The surface covered by this nanobody ran from the target's N-terminal loop, along a short strand and across a helical face with exposed hydrophobic side chains, bordered by an acidic stretch and a largely nonpolar loop. The target was an endonuclease domain-containing protein from Gordonia, possibly just one domain of it.

Target sequence: MRRRSFPSEDLTEVRGIPTTALPLTILAAAGELDDGLAIMDRALQTRKVSLHELRAALDRNSGAIGMLHARRLLAAAEDLSESELERKFVRFLRRHRITGWQQQVYVGHRRIDFVWPAERIAVSLHGWAFHHVHDRWEGDQETTNMLVGLGWLPLIFTWKRLEFEPDGVRSELCAAIELRQ

Starting nanobody: QVQLVESGGGVVQPGRSLRLSCAASGSISRIIVMGWYRQAPGKQRELVASIFIRSGGTNYADSVKGRFTISRDNSKNTMYLQMNSLKPEDTAVYYCYAKRVLSPDDPDVNFETYWGQGTQVTVSS

Co-folded model of the target and the binder:
């Protein structure tokens, strides 16, 4: 076991008594409880913490035992990079022998992450937290409306679903492909 | 709904050791961290050590690193603080604490902190 002090940014006061600050406490709960994903998701949805605050607390405490599970959950909650999420989806498609797709294709004036041109299916990949940012949500709605107007079926899958609900993602995608053949 | 009972305090000479125990009972299934605070006369309560329940990760105040060891019996609801090489500045009331996460059905993400009644540790020549 490593012996560590908490960084000052990970401490706060409750009624004058020092305690762990909310971001570190949420990371600890996520690593310690079976419903850790739900706890982290709820804290983000209610804006008690931001992804930036959670990432910063994780980085300050990256060597602590118990943070590896929190790191995996946080990665599921954010898009660490667009290319990493796309590579995860490519591995998923290959694992399930799903073919007919192309990456980074323009449909109308928007570049779409994955498309099935024959079926007119457009898949966009989102990090977990993008639904909590109003500007990004409205942009996604505009893209969805454009795609429907051009006769495409838009699908959105998140890092969270790919990591924790892959069978559901497979079923939805395969059903869409079958329906539009 | 969590009860914490400390034991093991006492009076010792500098350089000697004590072992504190904290037994937890009640609604303990959602406790994520346990540990020890201490409060010396005229001072604020300070965090001494903590341990994450499932992972076993530990944290220590700088003033006790290398002298104190926090541990937990995985088969019991009991936490220990082994205090070696005690110094007069370690004299304080030591409080066991636990943080518990409320039910996931709670509309807010809230944590409750539970405290023991404290046990006196006195280090004097």
């Amino acid at each position: 076991m490593r012996r560590r002090s908490f960084p000052s940014e990970d401490l706060t006061e409750v009624r004058g008594i020092p305690t762990t600050a909310l971001p570190l406490t949420i990371l600890a709960a996520a690593g310690e409880l079976d419903d850790g994903l739900a706890i982290m998701d709820r804290a983000l949805q209610t804006r008690k913490v931001s992804l930036h605050e959670l990432r910063a607390a994780l980085d300050r405490n990256s060597g602590a035992i118990g943070m590896l599970h929190a790191r995996r959950l946080l990665a599921a909650a954010e898009d660490l990079s667009e290319s990493e999420l796309e590579r995860k989806f490519v591995r998923f498609l290959r694992r399930h022998r799903i073919t007919g797709w192309q990456q980074q294709v323009y449909v109308g004036h928007r570049r779409i992450d994955f498309v099935w041109p024959a079926e007119r299916i457009a898949v966009s990949l989102h990090g977990w937290a993008f639904h909590h940012v109003h500007d990004r949500w409205e942009g996604d709605q505009e893209t969805t409306n454009m795609l429907v107007g051009l006769g495409w079926l838009p699908l959105i899958f998140t890092w969270k679903r790919l990591e924790f609900e892959p069978d559901g993602v497979r079923s939805e995608l395969c059903a869409a492909i079958e329906l539009r053949q | 709904q969590v009860q914490l009972v400390e034991s093991g305090g006492g009076v010792v000479q500098p350089g000697r050791s004590l072992r504190l125990s904290c037994a937890a009972s009640g609604s303990i299934s959602r406790i994520i961290v346990m540990g020890w605070y201490r409060q010396a006369p005229g001072k604020q309560r300070e965090l001494v050590a903590s341990i994450f329940i499932r992972s076993g990760g530990t944290n220590y105040a700088d003033s006790v690193k290398g002298r104190f060891t926090i541990s937990r019996d995985n088969s019991k609801n009991t936490m220990y603080l082994q205090m070696n090489s005690l110094k007069p500045e370690d004299t304080a009331v030591y409080y066991c604490y636990a943080k518990r996460v409320l039910s996931p059905d709670d509309p807010d993400v809230n944590f409750e902190t539970y405290w023991g009644q404290g046990t006196q540790v006195t280090v004097s020549s």

Every structure and binding effect described here was computed, and none was measured. Residues are numbered sequentially along each chain, not by an antibody scheme. Mutations were always in the binder, and each candidate was compared with its parent, the best design up to that point.

## Candidate 1: Val101Gly

Val101 in CDR3 rested against target Leu33. With glycine there, computed binding went up, and the mutation was carried forward. Gly101 only grazed Leu33, which binder Arg30 now contacted. Removing a β-branched side chain may have let the loop settle more comfortably.

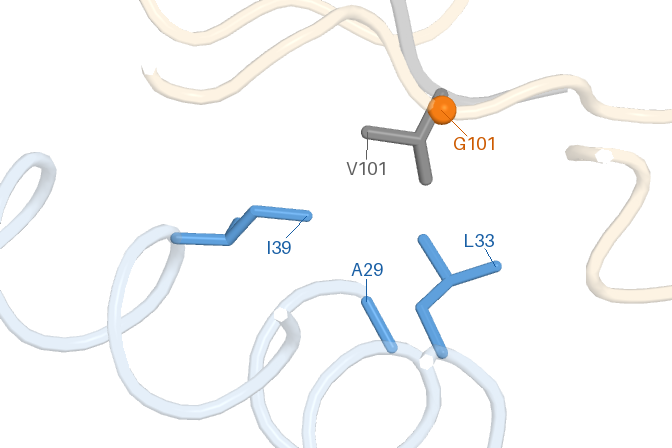
Val101Gly beside target Ala29, Leu33 and Ile39, with the old side chain gray, the new residue orange and the target blue. Dashes in these pictures mark polar contacts in a single prediction; a bond that most other predictions lack is treated as absent in the text.

## Candidate 2: Arg30Gln + Asn110Leu

Arg30 in CDR1 contacted target Leu33 and formed a salt bridge with Asp35, while Asn110 in CDR3 brushed target Lys48. The candidate underperformed badly in silico and was dropped. It could not be placed reliably on the target. Losing the charge pair was a plausible cause, but neither mutation was tried alone.

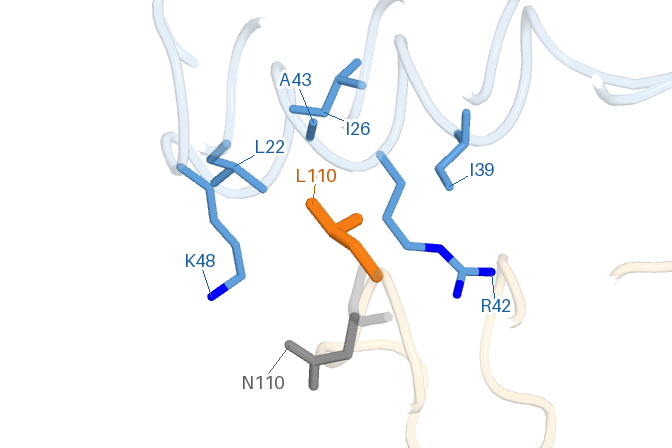
Asn110Leu with target residues including Ile39, Arg42 and Lys48.

## Candidate 3: Pro104Asp + Asp106Phe

In CDR3, Pro104 lay against target Asp35 and Ala38, and Asp106 just reached target Arg42. Computed binding went down, so the parent stayed. Asp104 scarcely met Asp35, and Phe106 found no lasting partner. Bringing two acids together, losing proline's rigidity or exposing an aromatic ring could each have contributed.

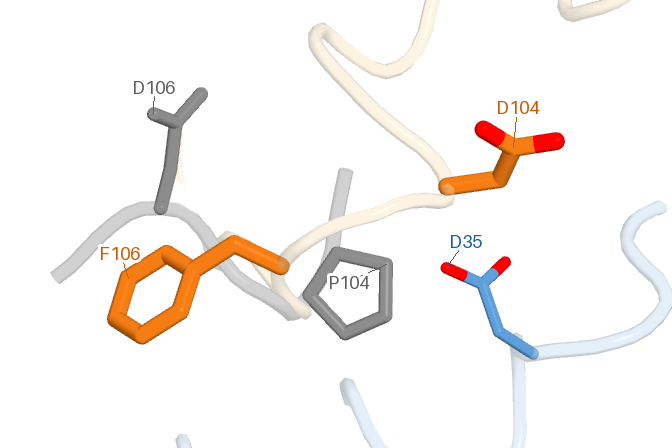
Pro104Asp + Asp106Phe near target Asp35, with the old binder overlaid on the new pose.

## Candidate 4: Ile32Tyr + Phe52Trp

Ile32 in CDR1 touched target Ala29, Glu32 and Leu33, and Phe52 in CDR2 touched target Phe6, Ala28 and Glu32. This pair outperformed the parent in silico, and both mutations were kept.

Tyr32 retained the old contacts and added target Ala28. Trp52 gave up Phe6 but reached the target loop from Ala64 to Met67. The larger rings probably covered the surface between helix and loop more fully, although their separate shares were unresolved. Framework Gln44 also gained hydrogen bonds to target Glu13 and Gly16.

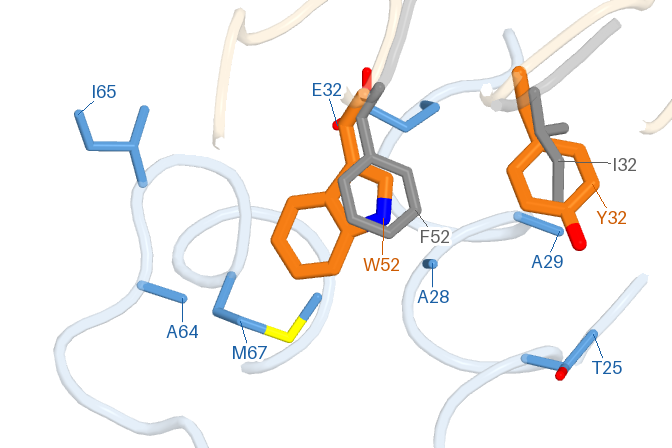
Ile32Tyr + Phe52Trp with target residues including Ala28, Glu32, Ile65 and Met67.

## Candidate 5: Thr113Asp

Thr113 in CDR3 had no persistent contact with the target. Computed binding rose with aspartate, and this candidate became the parent. Asp113 had no steady partner either, and binder Lys99 lost a hydrogen bond to target Thr19. The contacts did not explain the gain.

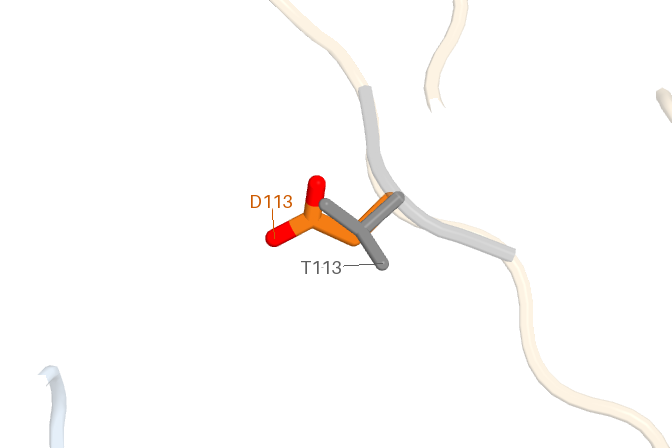
Thr113Asp, with no target residue near enough to draw.

## Candidate 6: Thr58Ala

Thr58 in CDR2 made only glancing contact with target Arg4. Alanine left computed binding essentially unchanged and was not adopted. The same faint contact remained, suggesting that the threonine hydroxyl contributed little.

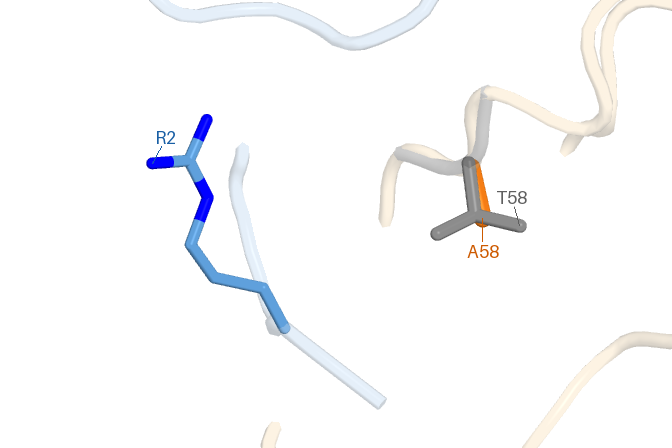
Thr58Ala beside target Arg2.

## Candidate 7: Asp106Asn

The backbone of binder Asp106 was hydrogen-bonded to target Arg42. In silico the candidate was about level with the parent, which was retained. Asn106 made no consistent contact, so neither that bond nor the negative charge appeared essential.

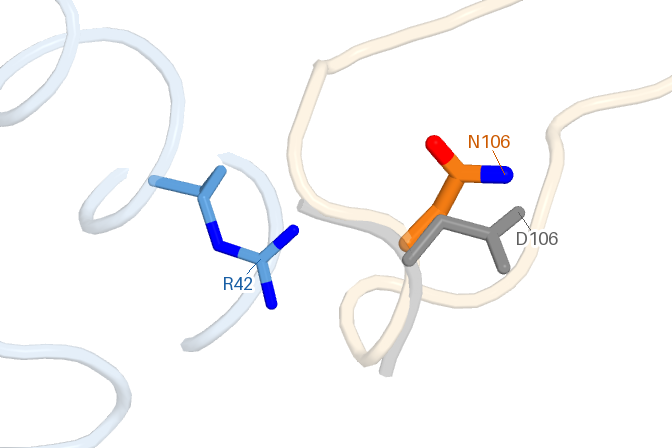
Asp106Asn beside target Arg42.

## Candidate 8: Pro107Arg

Pro107 in CDR3 skimmed target Arg42 and Thr46. Computed binding hardly moved, and proline stayed. Arg107 touched the same pair just as lightly. Binder Pro104 and Asp105 picked up contacts with Arg42, evidently without net benefit.

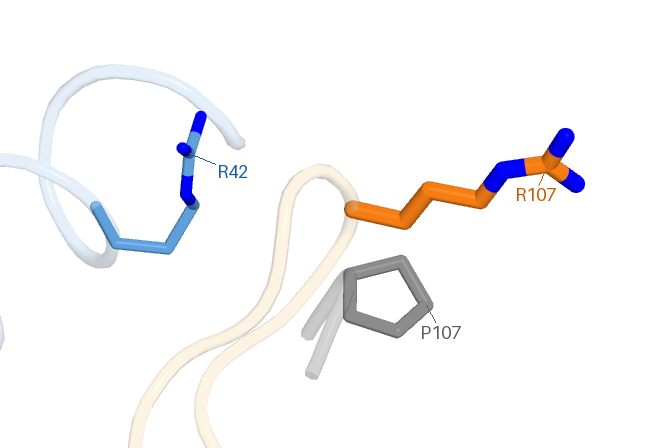
Pro107Arg beside target Arg42.

## Candidate 9: Pro107Val

The same proline, at the fringe of target Arg42 and Thr46, was changed to valine. The result was a near tie in silico, leaving the parent in place. Val107 remained peripheral, probably too exposed for its hydrophobic side chain to help.

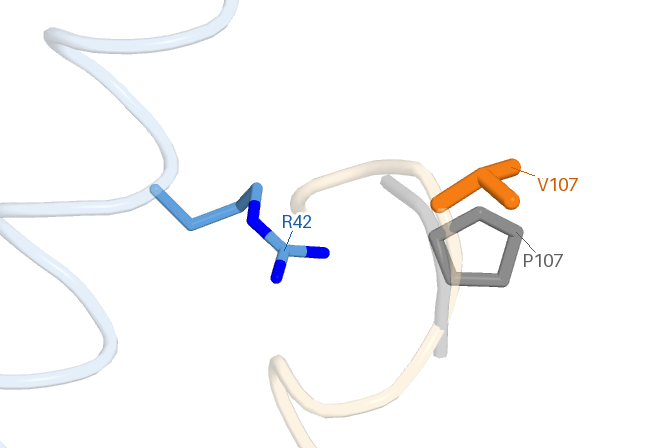
Pro107Val beside target Arg42.

## Candidate 10: Pro107Tyr

Tyrosine put a large ring where Pro107 had brushed target Arg42 and Thr46. Computed binding held steady, and the mutation was set aside. Tyr107 engaged neither residue more firmly. With three very different replacements behaving alike, this side chain seemed to matter little.

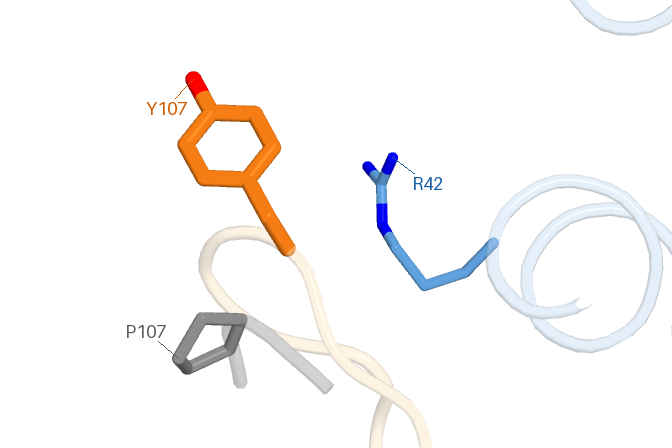
Pro107Tyr beside target Arg42.

## Candidate 11: Trp52Ile + Val109Ile

Binder Trp52 spanned target Ala28, Glu32 and the Ala64 to Met67 loop, while Val109 in CDR3 sat against target Arg42 and Ala43. Computed binding fell sharply, and the pair was discarded. No dependable pose emerged. Isoleucine probably could not span the surface the indole had covered, though extra bulk at 109 may also have hurt.

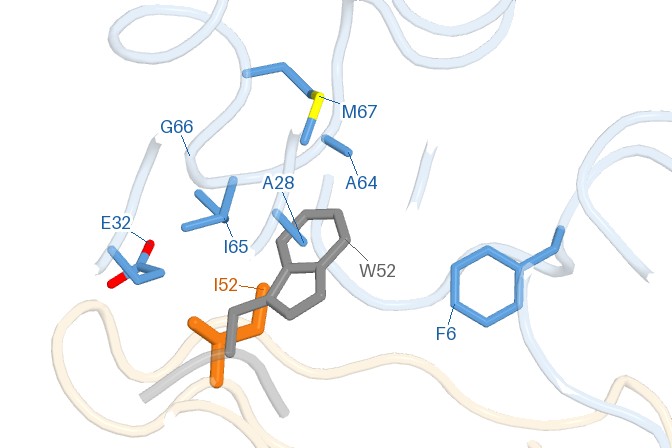
Trp52Ile with target Phe6, Ala28, Glu32 and Ala64 to Met67.

## Candidate 12: Arg54Tyr

Arg54 in CDR2 formed a salt bridge with target Asp34 and held target Glu32 through packing and a backbone hydrogen bond. The tyrosine variant underperformed in silico, so arginine stayed. Tyr54 preserved both Glu32 contacts, which pointed to the missing salt bridge as the likely cost.

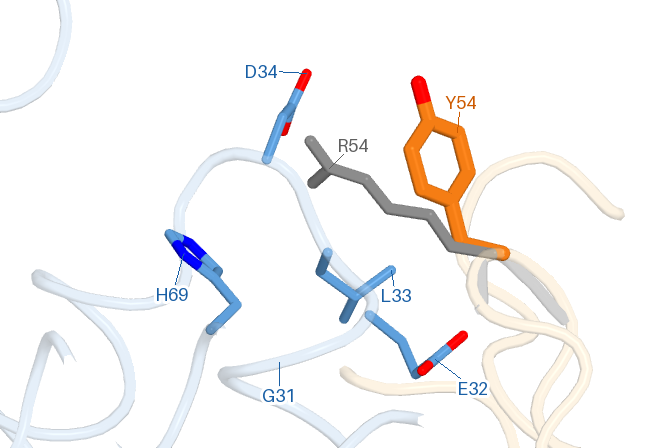
Arg54Tyr with target Gly31 to Asp34 and His69.

## Candidate 13: Trp52His + Phe111Leu

Binder Trp52 bridged the target's helix and nonpolar loop, and Phe111 in CDR3 covered target Thr25, Ile26 and Ala29. The candidate underperformed by a wide margin in silico and was not kept. Its placement was too uncertain to assign contacts. Shrinking two aromatic residues probably removed much buried surface, but the loss could not be apportioned.

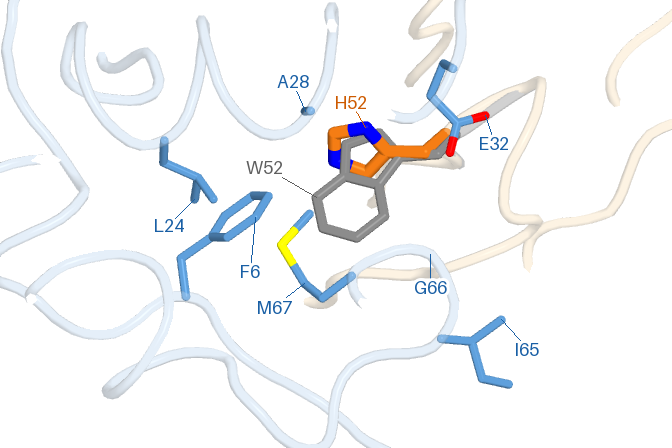
Trp52His overlaid on the parent's pose, with target residues including Ala28, Glu32, Ile65 and Met67.

## Candidate 14: Gly101Leu

Binder Gly101 had only slight contact with target Leu33. Leucine made no appreciable difference to computed binding, and glycine was retained. Leu101 nestled against target Leu33 and Ile39, so there was room for a side chain. Valine's earlier disadvantage may therefore have come from branching next to the backbone rather than size, although the parent had since changed.

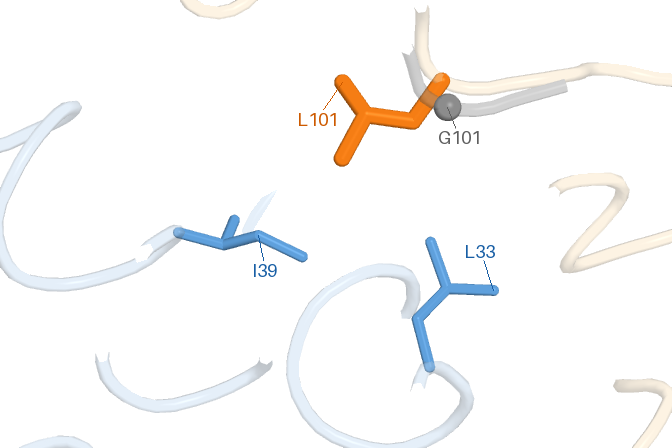
Gly101Leu with target Leu33 and Ile39.

## Candidate 15: Asp106Pro

Proline replaced binder Asp106, whose backbone bonded to target Arg42. Computed binding went down steeply, and the parent stood. The model gave no trustworthy pose. Because asparagine had lost the same bond without penalty, proline's restriction of the CDR3 backbone was the likelier cause.

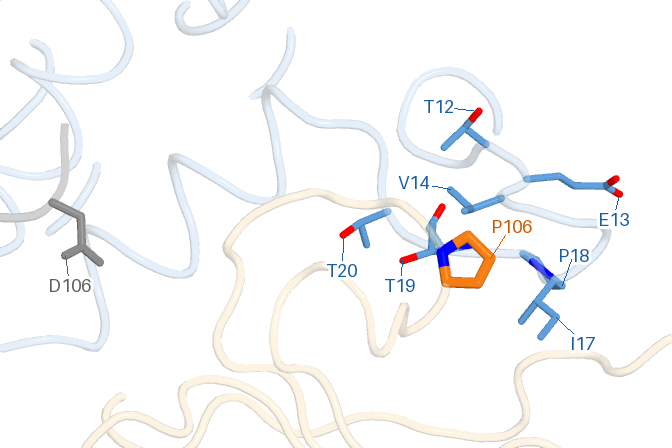
The Asp106Pro variant overlaid on the parent's pose, with target Thr12 to Val14 and Ile17 to Thr20.

## Candidate 16: Thr58Ser + Phe111Lys

Binder Thr58 grazed target Arg4, whereas Phe111 lay on target Thr25, Ile26 and Ala29. Together the mutations lowered computed binding, and neither was kept. Ser58 retained the light contact, but Lys111 had no stable one. Since position 58 had tolerated alanine, the likelier cause was trading a ring for a charge over a mostly nonpolar patch, though that change was not isolated.

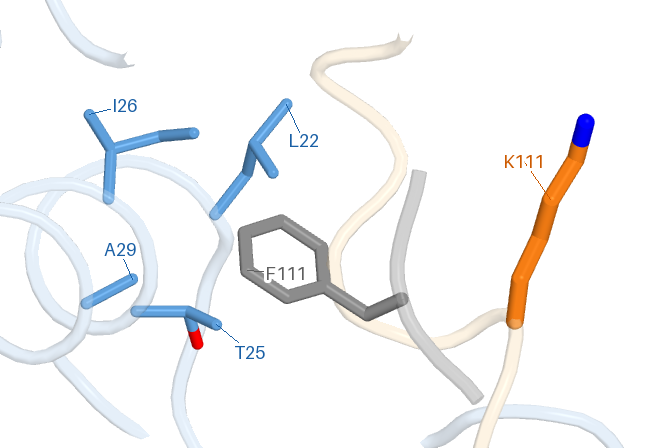
Phe111Lys with target Leu22, Thr25, Ile26 and Ala29.

## Candidate 17: Tyr32Met

Binder Tyr32 covered target Ala28, Ala29, Glu32 and Leu33. Methionine underperformed in silico, so tyrosine remained. Met32 reached the same residues, but binder Trp52 lost target Ala64 and Met67 and touched Phe6. The rigid tyrosine ring may have both fitted the helix better and helped position the tryptophan.

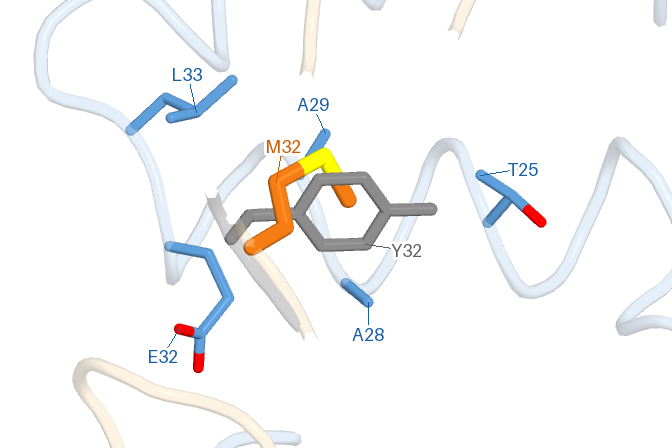
Tyr32Met with target Thr25, Ala28, Ala29, Glu32 and Leu33.

## Candidate 18: Ser55Asn

Ser55 in CDR2 hydrogen-bonded to target Glu32 through both backbone and side chain, and touched target Ile65. A large drop in computed binding followed, and serine was retained. Asn55 kept those interactions and added packing against target Glu32 and Gly66, so the contacts alone did not explain the drop. The larger amide may have crowded a tight site.

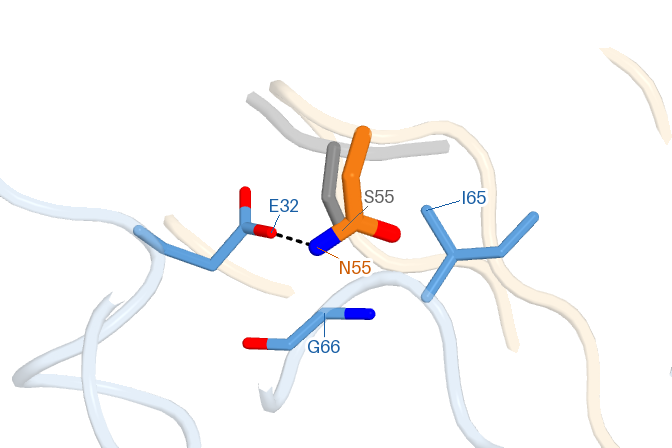
Ser55Asn with target Glu32, Ile65 and Gly66.

## The resulting design and the target's preferences

The best design was candidate 5, carrying Ile32Tyr + Phe52Trp + Val101Gly + Thr113Asp. It far outperformed the starting nanobody in silico, and its interface was predicted with confidence.

Final nanobody: QVQLVESGGGVVQPGRSLRLSCAASGSISRIYVMGWYRQAPGKQRELVASIWIRSGGTNYADSVKGRFTISRDNSKNTMYLQMNSLKPEDTAVYYCYAKRGLSPDDPDVNFEDYWGQGTQVTVSS

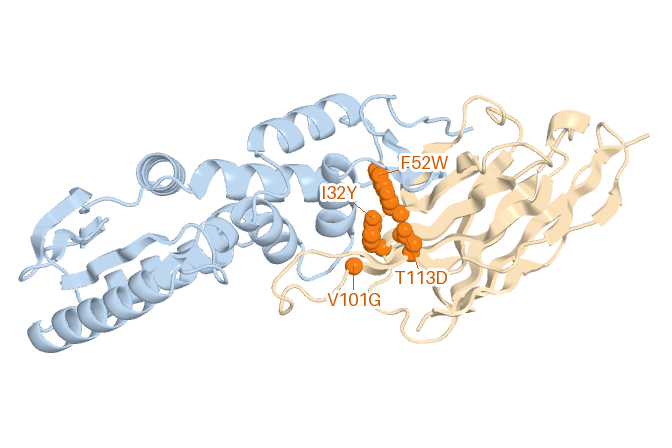
The whole final complex, with the target pale blue, the binder pale orange and side chains that differ from the start as orange spheres.

The predictions favored aromatic side chains over the target surface from Thr25 to Leu33: tyrosine at binder position 32, phenylalanine at 111, and tryptophan at 52 to reach the neighbouring nonpolar loop. The evidence for 52 and 111 came only from paired mutations. At the acidic edge they favored a small serine at 55 for target Glu32, arginine at 54 for Asp34 and, less certainly, arginine at 30 for Asp35. Framework Tyr37, Leu47, Tyr60 and Trp115 covered the target's strand and N-terminal loop but were never varied.

Glycine or leucine suited binder position 101, and aspartate was preferred at 113 for no evident reason. Positions 58 and 107 tolerated change without gain. The predictions argued against proline at 106, asparagine at 55, smaller or charged replacements for the aromatic residues, and removal of the positive charges facing the target's aspartates.